Side-chain replacements in a minibinder against a bacterial histidine phosphatase family protein

The starting design is a 78-residue minibinder that lays its first strand alongside a strand of the target, a bacterial histidine phosphatase family protein, and rests its helix on the neighbouring surface. All structures here are computed rather than measured, as is every verdict on whether a change strengthens, weakens or preserves binding.

Target sequence: MITDIYLVRHGQPQQNSSISYNTPPGPDLSEHGRNEARQAAAFLADKGIEHLFVSPFARTTQTAEVILETLDLPVTFTNLIQEHGPGESFERVRERVRELIGGAEDSPLTRIALVTHGSPIRATLMELSKDKIDLSKHVYSGGNPAPTCGVWHIQHLDDHTRRFELVFKPV

Starting design: MIRVEFGDHDIEVDRRKGNLAVELDRDGDELTLRFYLDGREVASISVDAADDPDQAAQLASIARGVRRQAARARRRRR

The binder's M1, R3 and E5 form backbone hydrogen bonds with the target's V75, F77 and N79. Along the binder's helix, D54, A57, Q58, I62 and V66 cover a largely nonpolar surface made of the target's P24, P25, P56 and F77. Farther on, the binder's R64 and R68 form salt bridges with the target's E65, and its R15 and R76 with the target's D72.

The first step combines R3->W and E5->S in the strand with Q58->Y in the helix, and computed binding goes down. The tryptophan keeps the backbone pairing and adds contact with the target's H51 and P74, while the tyrosine adds the target's N79. The serine, however, gives up the glutamate's contacts with the target's T76, T78 and N79, and the binder's R64 exchanges its salt bridge to E65 for one to D28. Looser strand pairing may be responsible, but no single replacement can be blamed. The start remains the running best.

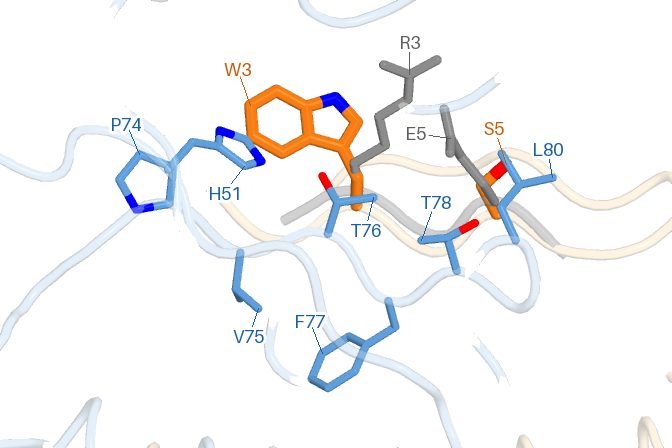
R3->W and E5->S near the target's H51, P74, T76, F77 and T78, with old side chains gray, new ones orange and target residues blue. Only one of the repeated predictions is pictured each time, with dashes for its possible hydrogen bonds; a bond that most other predictions lack is treated as absent in the text.

With I62->F in the helix, the design ranks lower. The isoleucine sits against the target's P56 and F77, whereas the phenylalanine variant cannot be placed on the target with confidence. A rigid ring may be too large for this space, although there are no reliable contacts to confirm it. The isoleucine stays.

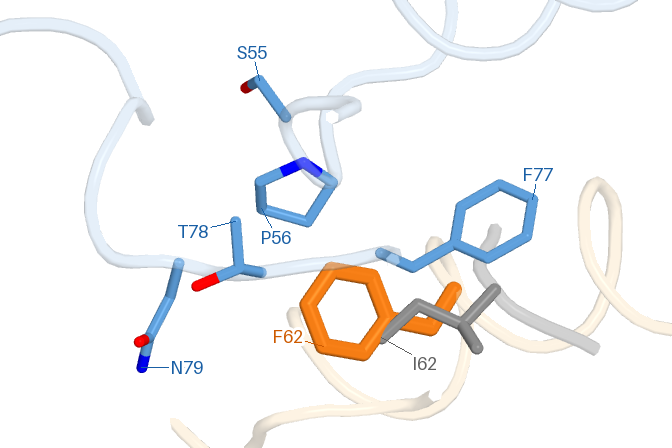
I62->F beside the target's S55, P56, F77, T78 and N79.

Q58->M, also in the helix, raises computed binding. The glutamine touches the target's P24 and P56 and hydrogen-bonds to Q82. Methionine trades that bond for packing against Q82 and also reaches the target's F57, while the binder's S61 gains a hydrogen bond to T61. A flexible nonpolar chain plausibly suits these proline and phenylalanine rings better than an amide does. This design becomes the running best.

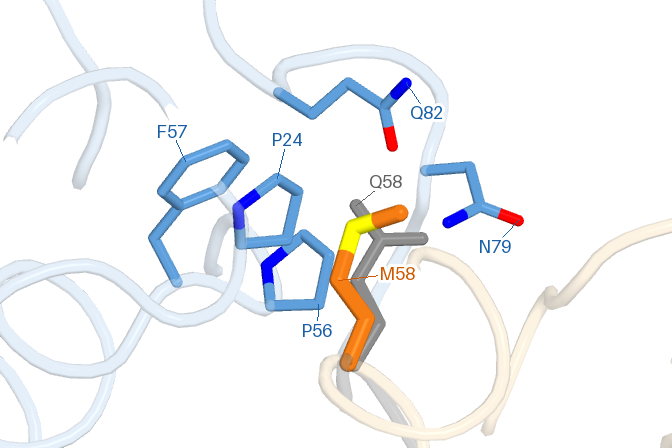
Q58->M among the target's P24, P56, F57, N79 and Q82.

The next step, Q55->L, is expected to hurt. This glutamine, early in the helix, only grazes the target's N79, and leucine finds no lasting contact. The binder's F6 gains the target's P56 while its E5 loses T76. These shifts do not clearly explain the decline, though an exposed site may prefer a polar residue. The replacement is dropped.

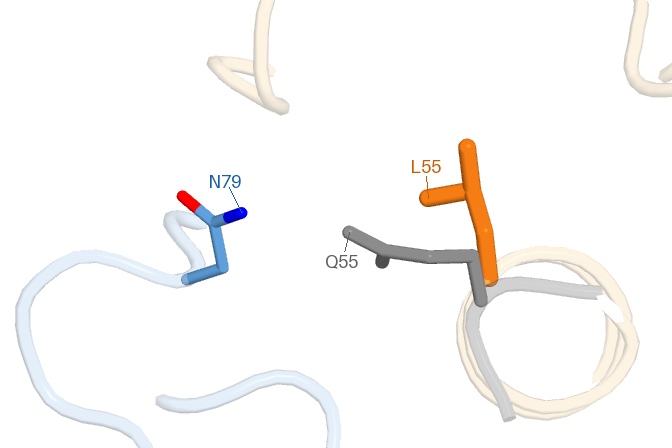
Q55->L near the target's N79.

H9->A, in the binder's second strand, leaves the ranking about level. Neither side chain makes steady contact with the target, so there is little at the interface to gain or lose. The running best keeps its histidine.

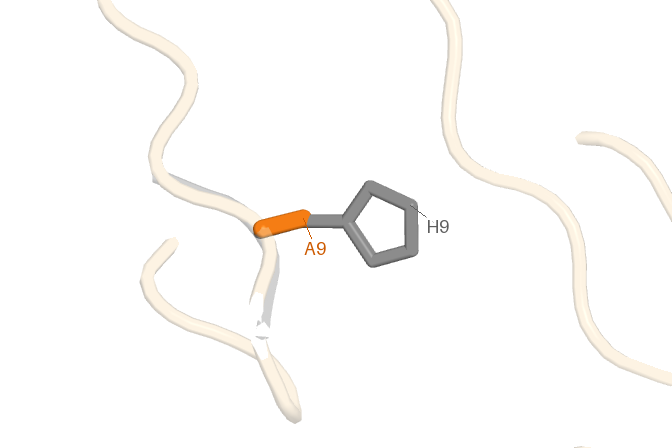
H9->A, with no target residue close enough to draw.

Computed binding falls sharply with Q69->P. The glutamine lies in the helix against the target's L68, and proline makes no stable contact. The binder's R68 also loses its salt bridge to the target's E65, and M58 loses Q82, despite some new contacts elsewhere. Proline lacks the backbone NH needed for helical hydrogen bonding, so it probably distorts the helix and displaces its neighbours. It is not retained.

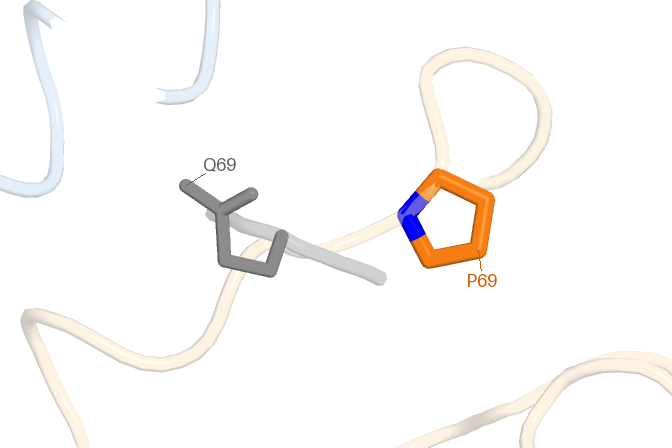
Q69->P, with the old binder laid onto the new pose and no target residue near enough to draw.

At the same position, Q69->M ranks about the same as the running best. Methionine preserves contact with the target's L68 and adds V75, although the binder's M58 slips away from F57. Since either a polar or a nonpolar helix-compatible residue serves here, the proline result more likely reflects the backbone than the missing amide. The glutamine remains.

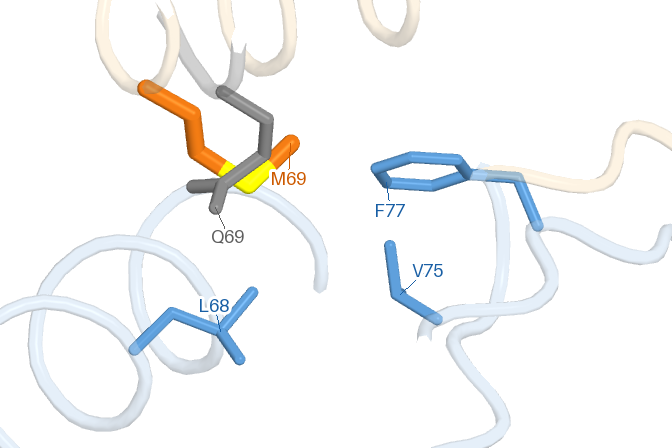
Q69->M beside the target's L68, V75 and F77.

The design ranks lower with R68->W in the helix. The arginine forms a salt bridge with the target's E65, though it also lies near the like-charged R34. Tryptophan rests on the target's E65 and E69 but cannot pair with their charges, and the binder's M58 and Q69 lose the target's F57 and L68, respectively. This acidic stretch appears to favor a positive side chain over a large aromatic one, and the arginine is kept.

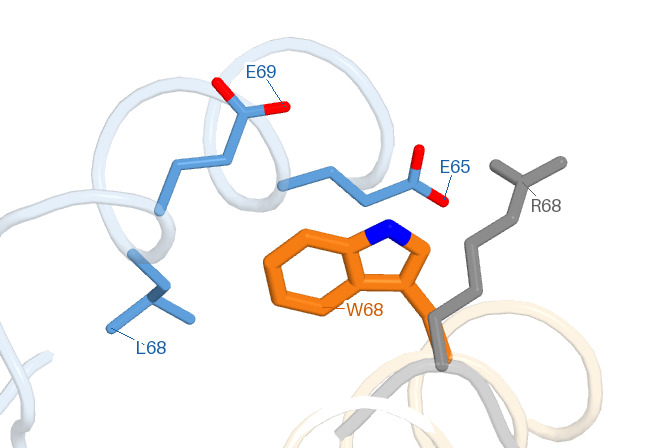
R68->W against the target's E65, L68 and E69.

Q55->N makes little difference to computed binding. The shorter amide gives up the glutamine's marginal contact with the target's N79. Leucine also loses that contact yet fares worse, which suggests that polarity matters more at this helix position than reaching the target. The running best is unchanged.

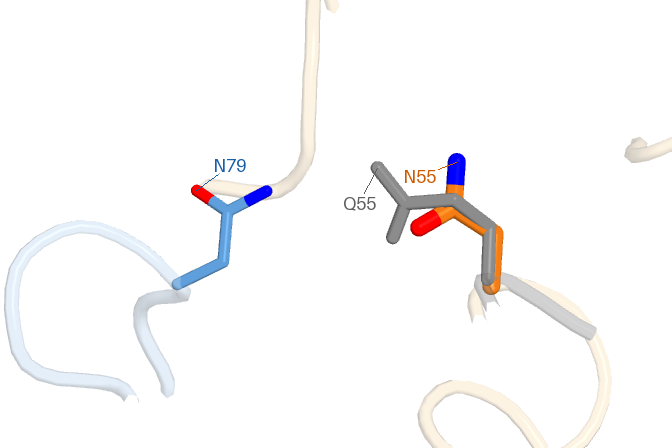
Q55->N near the target's N79.

With G65->A, in the middle of the helix, computed binding goes up. Glycine scarcely reaches the target's F77, whereas alanine's methyl group packs against both F77 and the target's E65. The binder's E5 loses T76 and its M58 loses F57 and Q82, yet the balance is favorable. The methyl probably fills a small gap, and alanine also stabilizes helices better than glycine does. The replacement joins M58 in the running best.

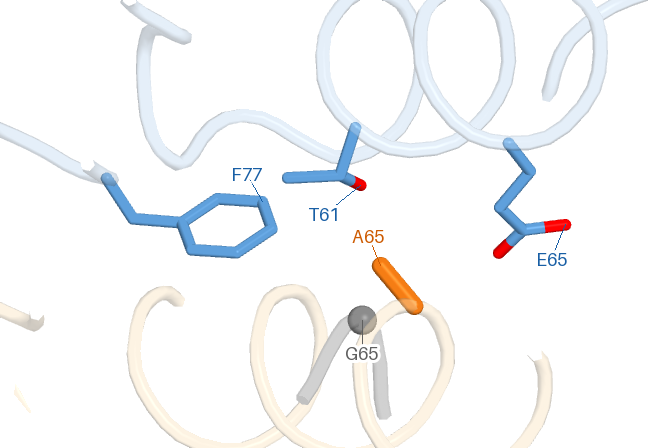
G65->A beside the target's T61, E65 and F77.

R76->K, near the end of the helix, has a neutral outcome. In the running best this arginine only brushes the target's E69 and D72. Lysine makes a salt bridge with D72, while the binder's I2 loses contact with F77. An exposed ion pair at the rim may be worth little, because water competes for both charges. The lysine is not carried forward.

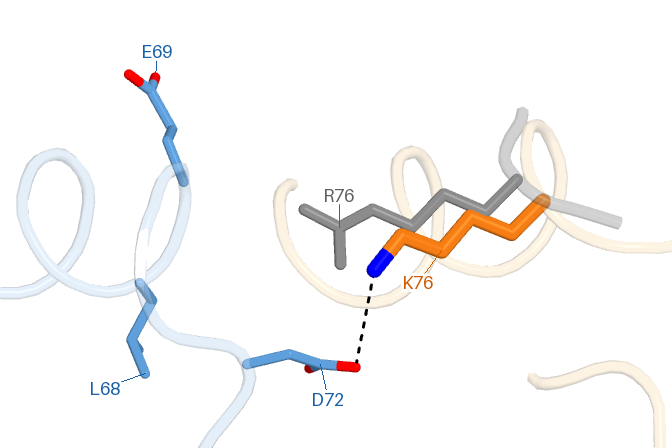
R76->K near the target's L68, E69 and D72.

The following step makes F6->L in the first strand, D52->E in a loop and I62->V in the helix, and the design ranks higher. Where the phenylalanine lies on the target's N79, leucine packs against P56, and the adjacent binder residue G7 gains a backbone hydrogen bond to N79. Valine retains the isoleucine's contacts with the target's P56 and F77, and neither acid at position 52 engages the target. The binder's E5 regains T76, while I2 loses F77 and A57 loses P24. Smaller aliphatic side chains may let strand and helix settle around P56, but the credit cannot be divided. All three replacements enter the running best.

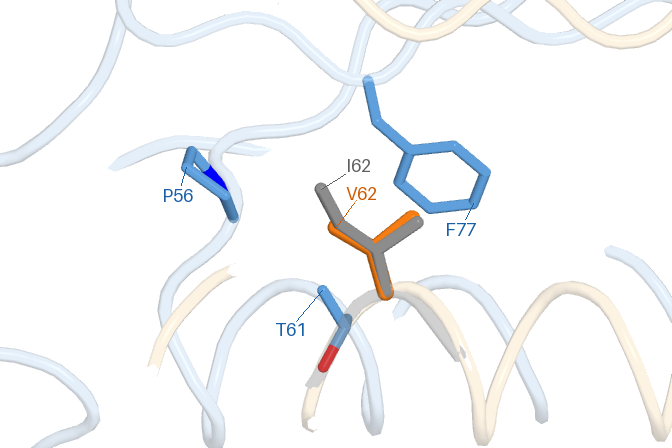
I62->V beside the target's P56, T61 and F77.

Computed binding holds steady with D54->E at the start of the helix. Aspartate touches the target's P24, and the longer glutamate reaches T23 as well. The charge is unchanged, and the extra contact at the periphery seems to add little. Aspartate stays in place.

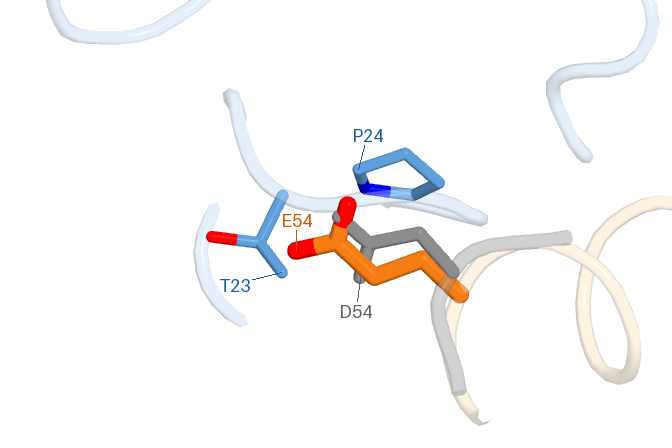
D54->E next to the target's T23 and P24.

R72->Q, late in the helix, is expected neither to help nor to hurt. Glutamine keeps the arginine's packing on the target's E69 and hydrogen-bonds to the backbone of the target's L68 and E69. The binder's R68 meanwhile gains a salt bridge to E69, and R76 touches D72. These gains may offset the lost charge, which appears dispensable here. The replacement is set aside.

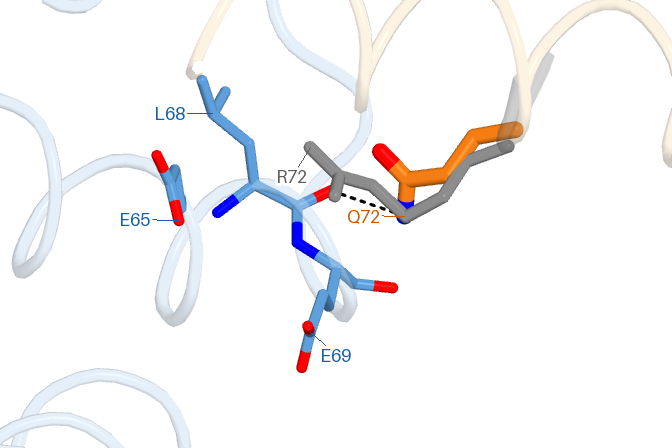
R72->Q near the target's E65, L68 and E69.

L6->A in the first strand sends computed binding down steeply. Leucine packs on the target's P56, but alanine falls short of it and only skims N79. The binder's A57 recovers contact with P24, evidently without compensating. Shortening the side chain probably leaves a cavity beside P56. This argues for nonpolar bulk at position 6, without showing that leucine alone beats the original phenylalanine. Leucine is retained.

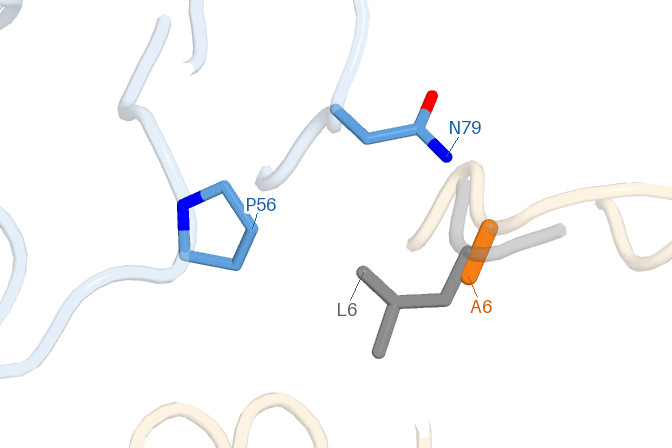
L6->A near the target's P56 and N79.

Together, the helix replacements D54->E, A57->I and R72->Q leave the rank essentially unmoved. Isoleucine covers the target's P24 as well as the P25 that alanine touches, while positions 54 and 72 keep their contacts with the target's P24 and E69. Since the other two replacements are neutral alone, extra bulk at 57 seems tolerated but unrewarded. None is adopted.

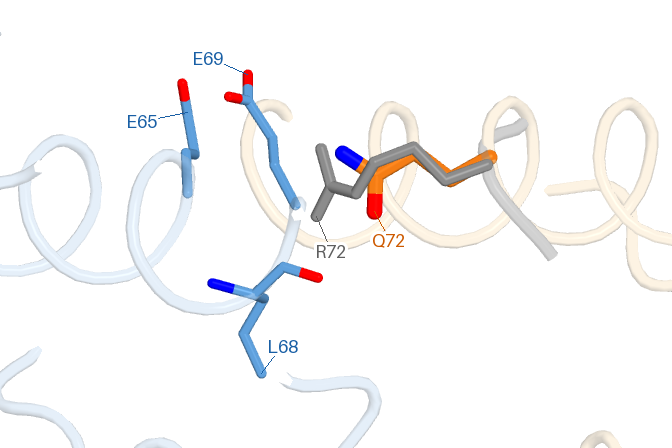
R72->Q, from the combined replacement, near the target's E65, L68 and E69.

M58->L yields about the same computed binding. Leucine occupies the same helix position against the target's P24, P56 and F57, and elsewhere the binder's I2 loses V75. The site therefore seems to call for a medium-sized nonpolar side chain rather than methionine specifically. The running best keeps M58.

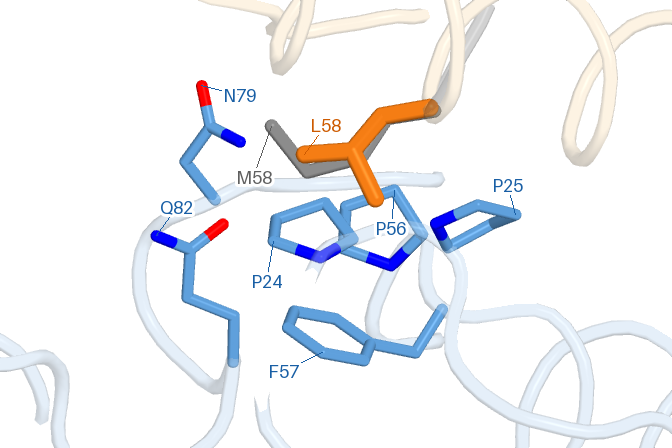
M58->L among the target's P24, P25, P56, F57, N79 and Q82.

The best design overall carries F6->L, D52->E, Q58->M, I62->V and G65->A. It ranks far higher than the start, and its interface is predicted with confidence.

Final design: MIRVELGDHDIEVDRRKGNLAVELDRDGDELTLRFYLDGREVASISVDAADEPDQAAMLASVARAVRRQAARARRRRR

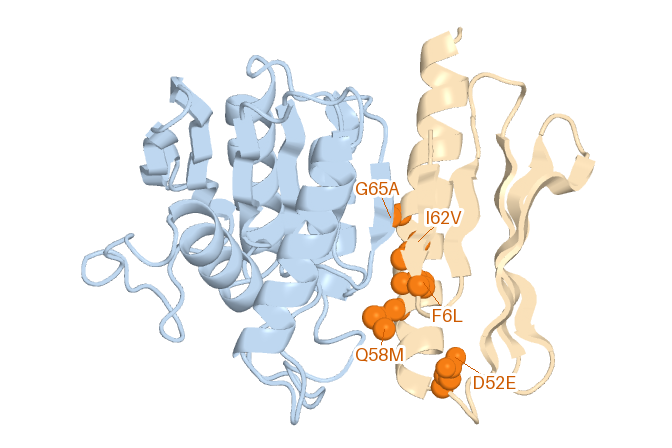
The whole final complex, with the target pale blue, the binder pale orange and side chains that differ from the start as orange spheres.

For this target, the predictions favor a binder strand that pairs its backbone with the target's V75, F77 and N79, alongside close nonpolar packing around the target's P56 and F77. On the binder, that means leucine-sized bulk at 6, methionine or leucine at 58, valine or isoleucine at 62, and alanine rather than glycine at 65. They also favor arginine at binder position 68, facing the target's E65, and a polar residue at 55. Binder positions 9, 54, 57, 72 and 76 accept the replacements tried, but extra contacts at the rim bring no clear predicted gain. The changes to avoid on the binder are alanine at 6, leucine at 55, phenylalanine at 62, tryptophan at 68, the combination of W3, S5 and Y58, and proline within the helix at 69.